# Side-chain replacements in a minibinder against ribonuclease HII

This site on ribonuclease HII from Bacillales mixes nonpolar side chains, exposed backbone and charged residues. A binder has to cover the greasy patches while compensating any polar groups it takes away from water.

Target sequence: MKISEIEARLQEITNPSDPFIQALGRDERKGAQKALEKWMRKLQKEREQLEKFREMGRFEDALRSHGCRLIAGIDEAGRGPLAGPVVAAAVILPEDFYLPGLNDSKQLSEKQREAFFARIQEETLVGVGFASAEEIDRMNIYEAAKKAMLAALGHLPAAPDHLLIDAMEIPASYPQTSIVKGDAKSISIAAASVVAKVTRDRYMQEMDEKYPGYGFAIHKGYGTKKHLEALMKLGPCPIHRKSFAPIKDRPAIRR

Starting minibinder, 63 residues: MKKKIKGYIFEAYEKDGKRFLSVTDPDGNKKEIDLSKFGFPDIDLDKAFEFHVKNYVFIRLPQ

Predicted structure:
């Protein structure tokens, strides 16, 4: 059998116990042994990649083994900024979901987040919720985040059996598990973190056009030096969180 | 079930005994969600389609 025919046949084999693999191991030609070694390295690399992804799926796997079918990962973005909404996302993954490299949104480049966001939107069931700066001022950031998460949950295309939530409990009737640093430990929460972050970042880019001069496209509403300088020069705009320092500490307008 | 918004076509249909939610962009590129991959839950297809459309329009329609 020609080496090229061996290589073509190896592309179709995934089982190292296949009789062809055993026969190939006895082939004395260097080209045959090189083809076998390349195939074995490829197979091992694929297995290692799958194992890393499965480790991040362990919470979902445990729930499925106990009869859960629809597991929603929930996370939010934007608790710390001086401006803009808090955005929450809820994501239900299909059973065969595979997106190697998915991790919490803060560990991803902007390019990676956008690419993963597109894959998540195309392959999963998603719900998103917002709480505005006005709502945050009225109730506080902690309660506003819960409101956004409940809204995201209510926008899911299907009712979940169980919730996996990043470091928080919400007043929902579904069974739930709070996971500290859940966006780094649960693939479902990691997916939700990406959706929430990308959605919020796009909103803040739109707000940069609507309220120019604050730098929202760059700092996304966080209290950077540029943002604070803009606040001193321009005063707060409608999406600023008036209950947050230093905005709440501004001198009263004389009029 | 079918809906067109800003040149995007949203559909819910059955193919080969499986249920799908899809979106086709204005350039004709189609993406599908295979609902059988979420186990065999009691998914209300009408509600799933409604929320698929709403979430896609709300989240995504920045081109």
């Amino acid at each position: 059998m020609k080496i090229s025919e061996i290589e073509a046949r190896l592309q179709e084999i995934t089982n190292p116990s296949d009789p062809f693999i055993q026969a190939l191991g006895r082939d004395e030609r260097k080209g045959a042994q090189k083809a076998l070694e390349k195939w074995m390295r490829k197979l091992q690399k694929e297995r290692e990649q799958l194992e890393k992804f499965r480790e991040m799926g362990r919470f979902e796997d445990a729930l499925r083994s106990h009869g859960c079918r629809l597991i929603a990962g929930i996370d939010e973005a934007g608790r710390g900024p001086l401006a803009g909404p808090v955005v929450a996302a809820a994501v239900i993954l299909p059973e065969d979901f595979y997106l190697p490299g998915l991790n919490d949104s803060k560990q991803l480049s902007e390019k990676q987040r956008e690419a993963f966001f597109a894959r998540i939107q195309e392959e999963t069931l998603v719900g998103v919720g917002f709480a505005s700066a006005e709502e945050i001022d009225r109730m506080n950031i902690y309660e506003a985040a819960k409101k956004a998460m409940l809204a995201a949950l209510g926008h899911l295309p299907a009712a979940p059996d169980h919730l996996l939530i990043d470091a928080m409990e919400i007043p929902a009737s579904y069974p739930q598990t709070s996971i500290v640093k859940g966006d780094a430990k649960s693939i479902s929460i990691a997916a939700a973190s990406v959706v929430a972050k990308v959605t919020r970042d796009r909103y803040m880019q739109e707000m940069d056009e609507k309220y120019p001069g604050y730098g929202f496209a760059i700092h996304k509403g966080y209290g950077t030096k540029k943002h604070l300088e803009a606040l001193m020069k321009l005063g707060p705009c409608p999406i600023h969180r008036k209950s947050f320092a230093p905005i709440k500490d501004r001198p009263a307008i004389r009029r | 079930m079918k809906k067109k918004i800003k040149g995007y076509i949203f559909e819910a249909y059955e193919k080969d005994g499986k249920r799908f939610l899809s979106v086709t962009d204005p350039d004709g590129n189609k993406k599908e969600i295979d609902l059988s991959k979420f186990g065999f839950p009691d998914i209300d297809l009408d509600k799933a389609f409604e929320f698929h459309v709403k979430n896609y329009v709300f989240i995504r329609l920045p081109q």

All structures and binding outcomes here are computed, not measured. Each variant is made from the incumbent, the best design so far, and compared with it.

## F51S and R60L

By the model's reckoning, the F51S/R60L variant binds about as well as the starting design, which stays the incumbent. Binder Phe51 lies against target His155, Leu156 and Pro157; serine keeps only Pro157. Binder Leu60 gives up arginine's contact with target Gln121 and grazes Arg202. Gains elsewhere, including a hydrogen bond from binder Asn55 to the target's Val128 backbone, may offset the losses.

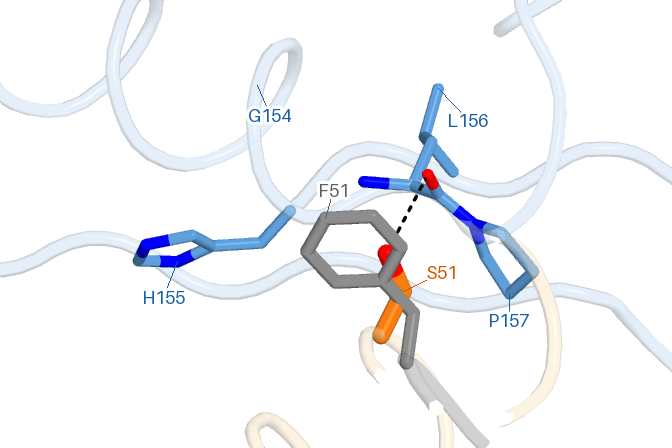
F51S beside target His155, Leu156 and Pro157, with the old side chain gray, the new one orange and target residues blue. Throughout, dashed lines are the polar contacts of just the one model drawn; the discussion ignores those that don't recur across predictions.

## H52Y and R60N

With H52Y and R60N, the variant is predicted to bind more strongly, and both replacements carry forward. Where binder Arg60 rests against target Gln121, the shorter, neutral asparagine hydrogen-bonds to Gln121 and Arg202. Binder Tyr52, like histidine, only brushes target Pro157. The contacts point toward Asn60, but neither replacement is tested alone.

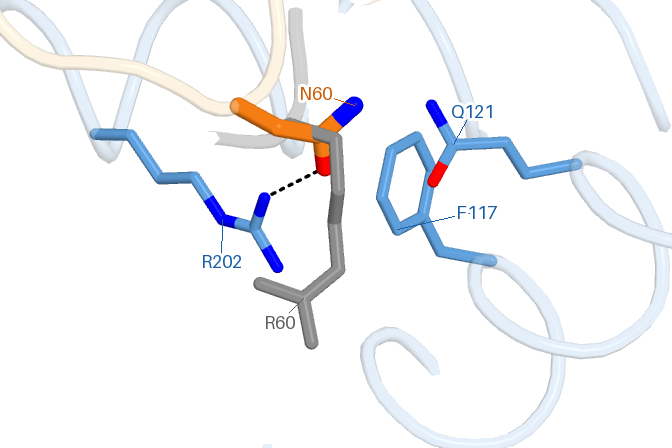
R60N with target Phe117, Gln121 and Arg202.

## F38M and F58S

Predicted result for F38M with F58S against the incumbent: far worse. Binder Phe38 nestles among target Ile92, Leu93, Pro94, Thr124 and Leu125, while binder Phe58 covers target Val128, Phe130 and Thr199. The variant cannot be placed reliably, so lost aromatic packing is a plausible cause without new contacts to confirm it.

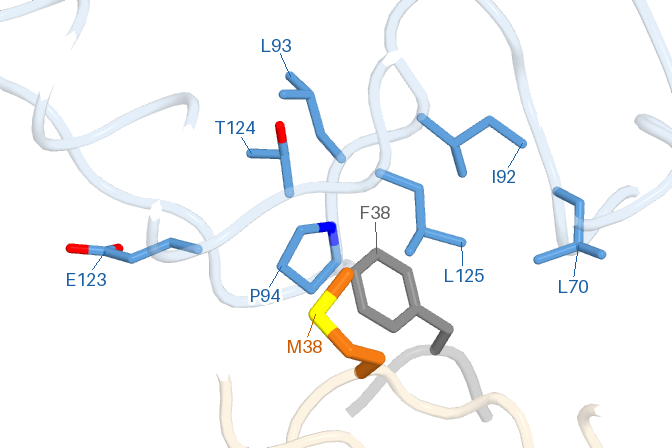
F38M near target Ile92, Leu93, Pro94, Thr124 and Leu125.

## I43S and Q63H

I43S and Q63H are expected to leave binding about as tight, and neither is kept. Serine loses binder Ile43's contact with target Ala158, though binder Phe40 now packs there, perhaps compensating. At the binder's terminus, a faint contact with target Glu206 becomes a backbone hydrogen bond.

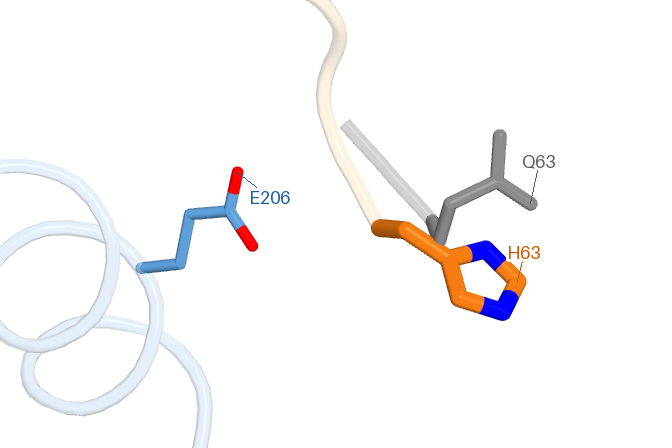
Q63H beside target Glu206.

## K31N

After K31N, the modelled binder holds the target more tightly and becomes the incumbent. Lys31, on a binder strand, forms a salt bridge with target Glu122. Asparagine still packs against that residue but hydrogen-bonds to its backbone. A short amide may cost less to immobilize than a flexible lysine, and salt bridges in water often yield little.

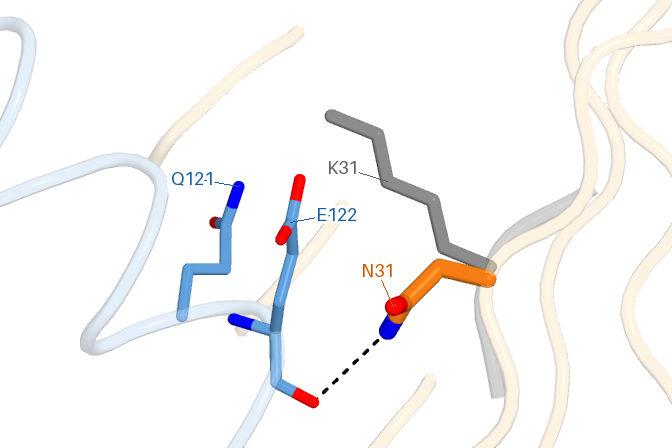
K31N with target Gln121 and Glu122.

## Y52W and Y56H

Computed binding after Y52W and Y56H is much weaker. Binder Trp52 skims target Pro157, as tyrosine does. The smaller His56 retains little of binder Tyr56's packing against target Gln121, and binder Phe58 loses target Thr199. Looser packing along the binder helix may be responsible.

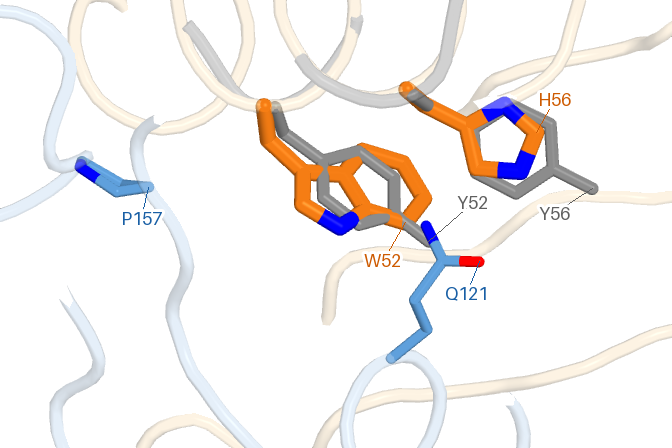
Y56H and Y52W with target Gln121 and Pro157.

## F40N and F51Q

The model rates the F40N/F51Q variant a stronger binder, making it the incumbent. In the binder loop, Phe40 has no lasting partner, whereas Asn40 meets target Leu70. On the helix, Gln51 keeps phenylalanine's contacts with target His155 and Pro157 and adds Leu156; binder Lys54 also reaches target His155. Polar side chains may suit these positions if they remain partly in water.

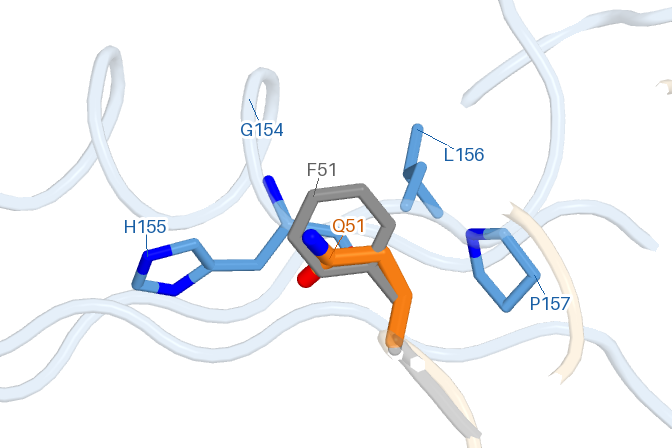
F51Q beside target His155, Leu156 and Pro157.

## A48L and N60R

With A48L and N60R, the variant is predicted to bind far more weakly. Binder Leu48 touches target Pro157, as alanine already does. Arg60 trades asparagine's hydrogen bonds to target Gln121 and Arg202 for glancing contacts, and binder Asn40 and Lys54 lose their packing. Either larger side chain could disturb the fit.

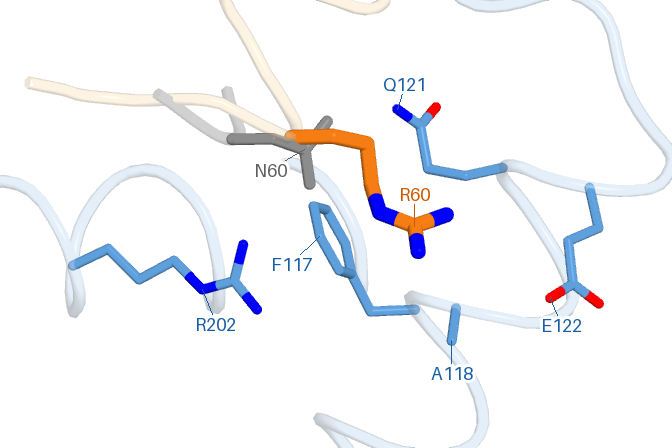
N60R among target Phe117, Gln121, Glu122 and Arg202.

## F38V and N60E

For F38V with N60E, the prediction is far worse than for the incumbent. No trustworthy bound arrangement emerges. Valine probably cannot fill binder Phe38's place around target Ile92 and Leu125, while glutamate adds length and charge where binder Asn60 meets target Gln121 and Arg202.

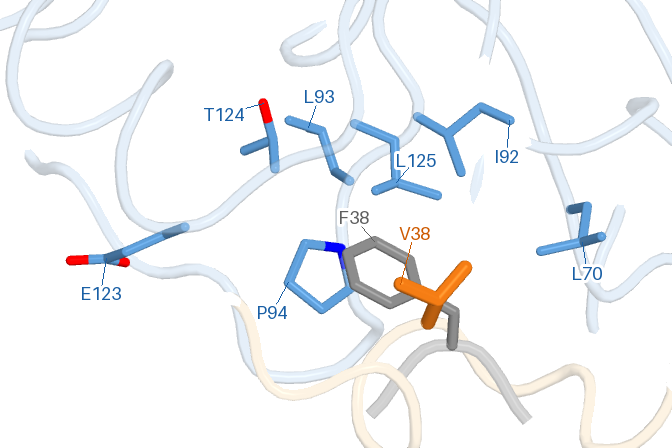
F38V near target Ile92, Pro94 and Leu125.

## F38S and N55K

F38S and N55K are expected to leave the binder far less tightly bound, with no dependable placement. Serine removes the ring of binder Phe38. Lysine replaces binder Asn55, which hydrogen-bonds to the target backbone at Val126, Val128 and His155. An amide both donates and accepts hydrogen bonds, whereas lysine only donates, so both replacements plausibly hurt.

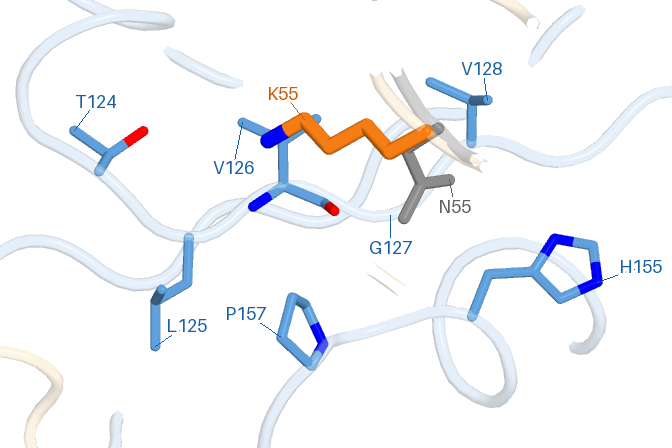
N55K, laid onto the incumbent's pose, with target Val126, Gly127, Val128 and His155.

## K37I and Q51W

After K37I and Q51W, the modelled binder holds on much more loosely. Binder Ile37 gains packing against target Pro94 and a backbone hydrogen bond with Glu95, but forfeits lysine's salt bridge to Asp96. Binder Trp51 reaches target Leu125 and Val126, while binder Ala48 and Lys54 lose their packing. Lost charge pairing or crowding by tryptophan may outweigh the new contacts.

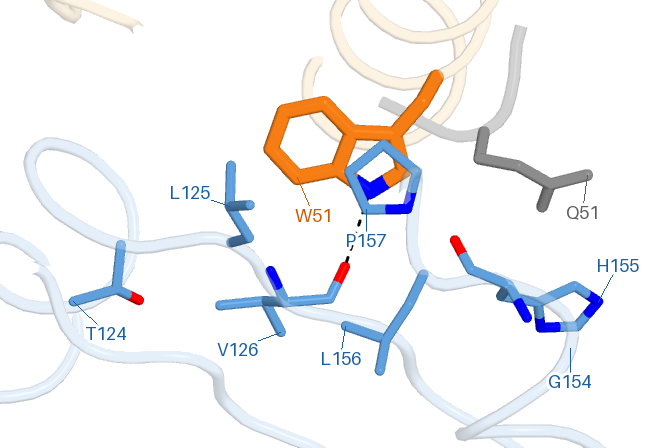
Q51W among target Leu125, Val126, His155 and Pro157.

## K37R and N60Y

Computed binding after K37R and N60Y is weaker. Binder Arg37 keeps the salt bridge to target Asp96 and adds another to Glu123. Binder Tyr60 packs against target Phe117 and still hydrogen-bonds to Gln121, but loses Arg202. That loss, with reduced packing by binder Asn40, Lys54 and Asn55, may exceed the gains.

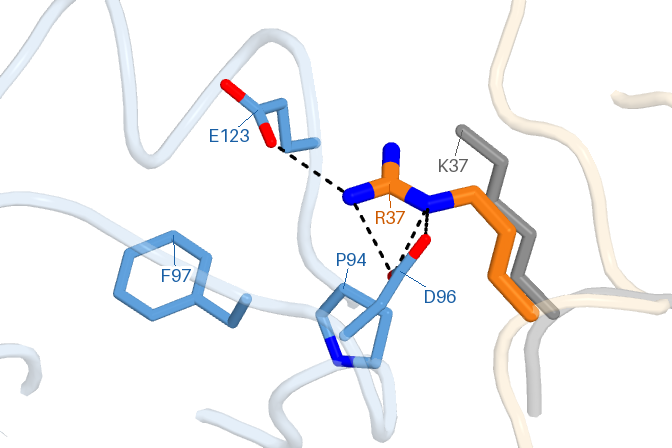
K37R with target Pro94, Asp96 and Glu123.

## Q51L and Y56N

By the model's reckoning, the Q51L/Y56N variant is a much weaker binder. Binder Leu51 keeps target His155 but exchanges Leu156 and Pro157 for Val128. Binder Asn56 lacks tyrosine's contact with target Gln121. The whole binder shifts, suggesting that one or both replaced residues help seat the helix.

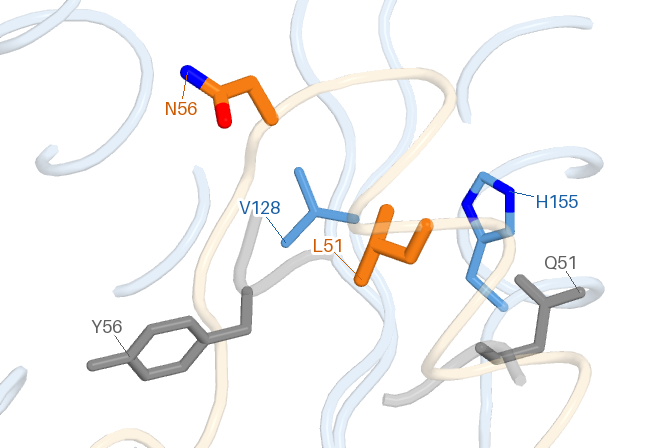
Q51L and Y56N with target Val128 and His155, the incumbent laid onto the new pose.

## N60D

With N60D alone, the variant is predicted to bind far more weakly. Binder Asp60 keeps the hydrogen bond to target Gln121 and forms a salt bridge with Arg202, while binder Phe58 loses target Thr199. These contacts hardly explain so large a drop. Since the two side chains are similar in shape, the cost of stripping water from a carboxylate is a possible cause.

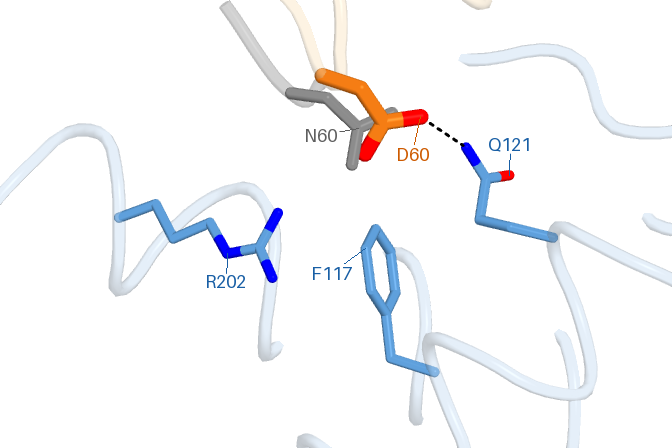
N60D with target Phe117, Gln121 and Arg202.

## Q51R and N55L

Predicted result for Q51R with N55L against the incumbent: far worse. Binder Arg51 retains glutamine's packing and adds a hydrogen bond to the target's Leu156 backbone. Binder Leu55 touches target Val126 and Val128 but cannot make asparagine's hydrogen bonds, probably leaving backbone groups covered and unpaired.

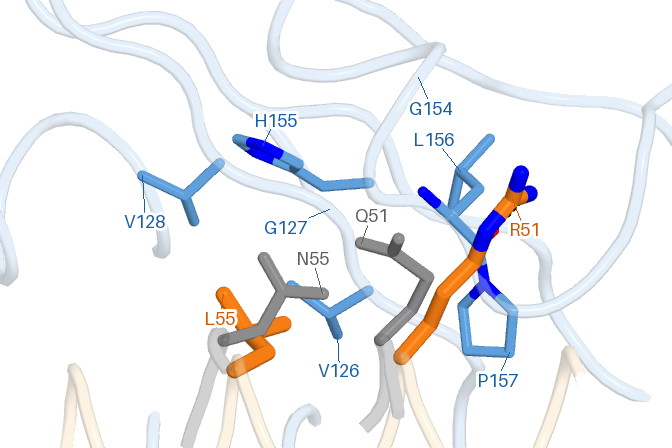
Q51R and N55L with target Val126, Val128, His155 and Leu156.

## I33T and F38R

I33T and F38R are expected to leave binding much looser, and the variant finds no reliable position. Binder Ile33 makes only light contact around target Glu122 and Leu125. Arginine in place of binder Phe38 would bring charge to a largely nonpolar patch, which seems the likelier problem, though the effects are not separated.

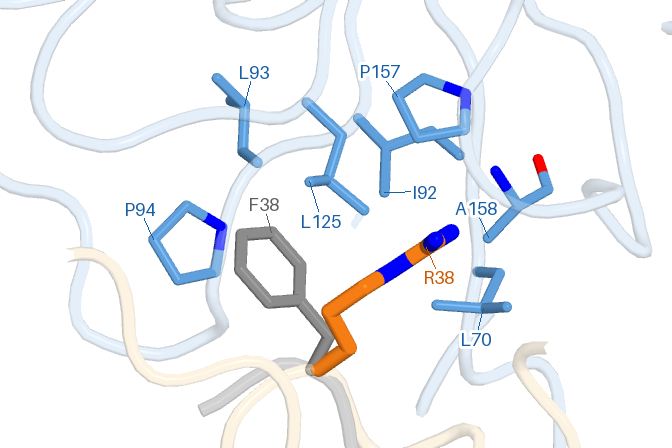
F38R, laid onto the incumbent's pose, with target Ile92, Leu93, Pro94 and Leu125.

## The design with K31N, F40N, F51Q, H52Y and R60N

The last incumbent is the best overall, with predicted binding far stronger than the start's.

Final sequence: MKKKIKGYIFEAYEKDGKRFLSVTDPDGNKNEIDLSKFGNPDIDLDKAFEQYVKNYVFINLPQ

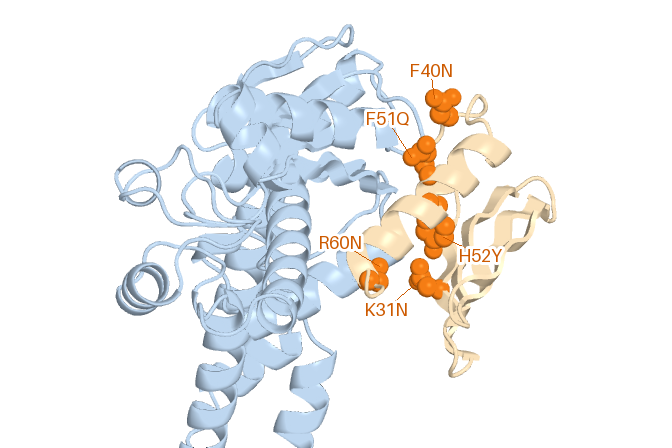
The final complex, with the target pale blue, the binder pale orange and side chains that differ from the start as orange spheres.

## What this target wants

The predictions favor nonpolar packing alongside neutral amides. Binder Phe38 covers the target patch around Ile92 and Leu125, and binder Tyr56, Phe58 and Ile59 lie against target Gln121, Phe130 and Val128. Every variant lacking Phe38 fares far worse, although each also carries a second replacement.

Asparagine is favored at binder positions 31 and 55, where it bonds to target backbone, and at 60, where it bonds to target Gln121 and Arg202. Binder Asn40 and Gln51 are favored as a pair, and the best design retains the small Ala48 and the Lys37 salt bridge to target Asp96. Only the preferences at 31 and 60 rest on single replacements.

The predictions argue against aspartate at binder position 60 and, less directly, against replacing Asn55 or shrinking the aromatic side chains at 38, 56 and 58. On this surface, an added salt bridge is no assurance of tighter predicted binding.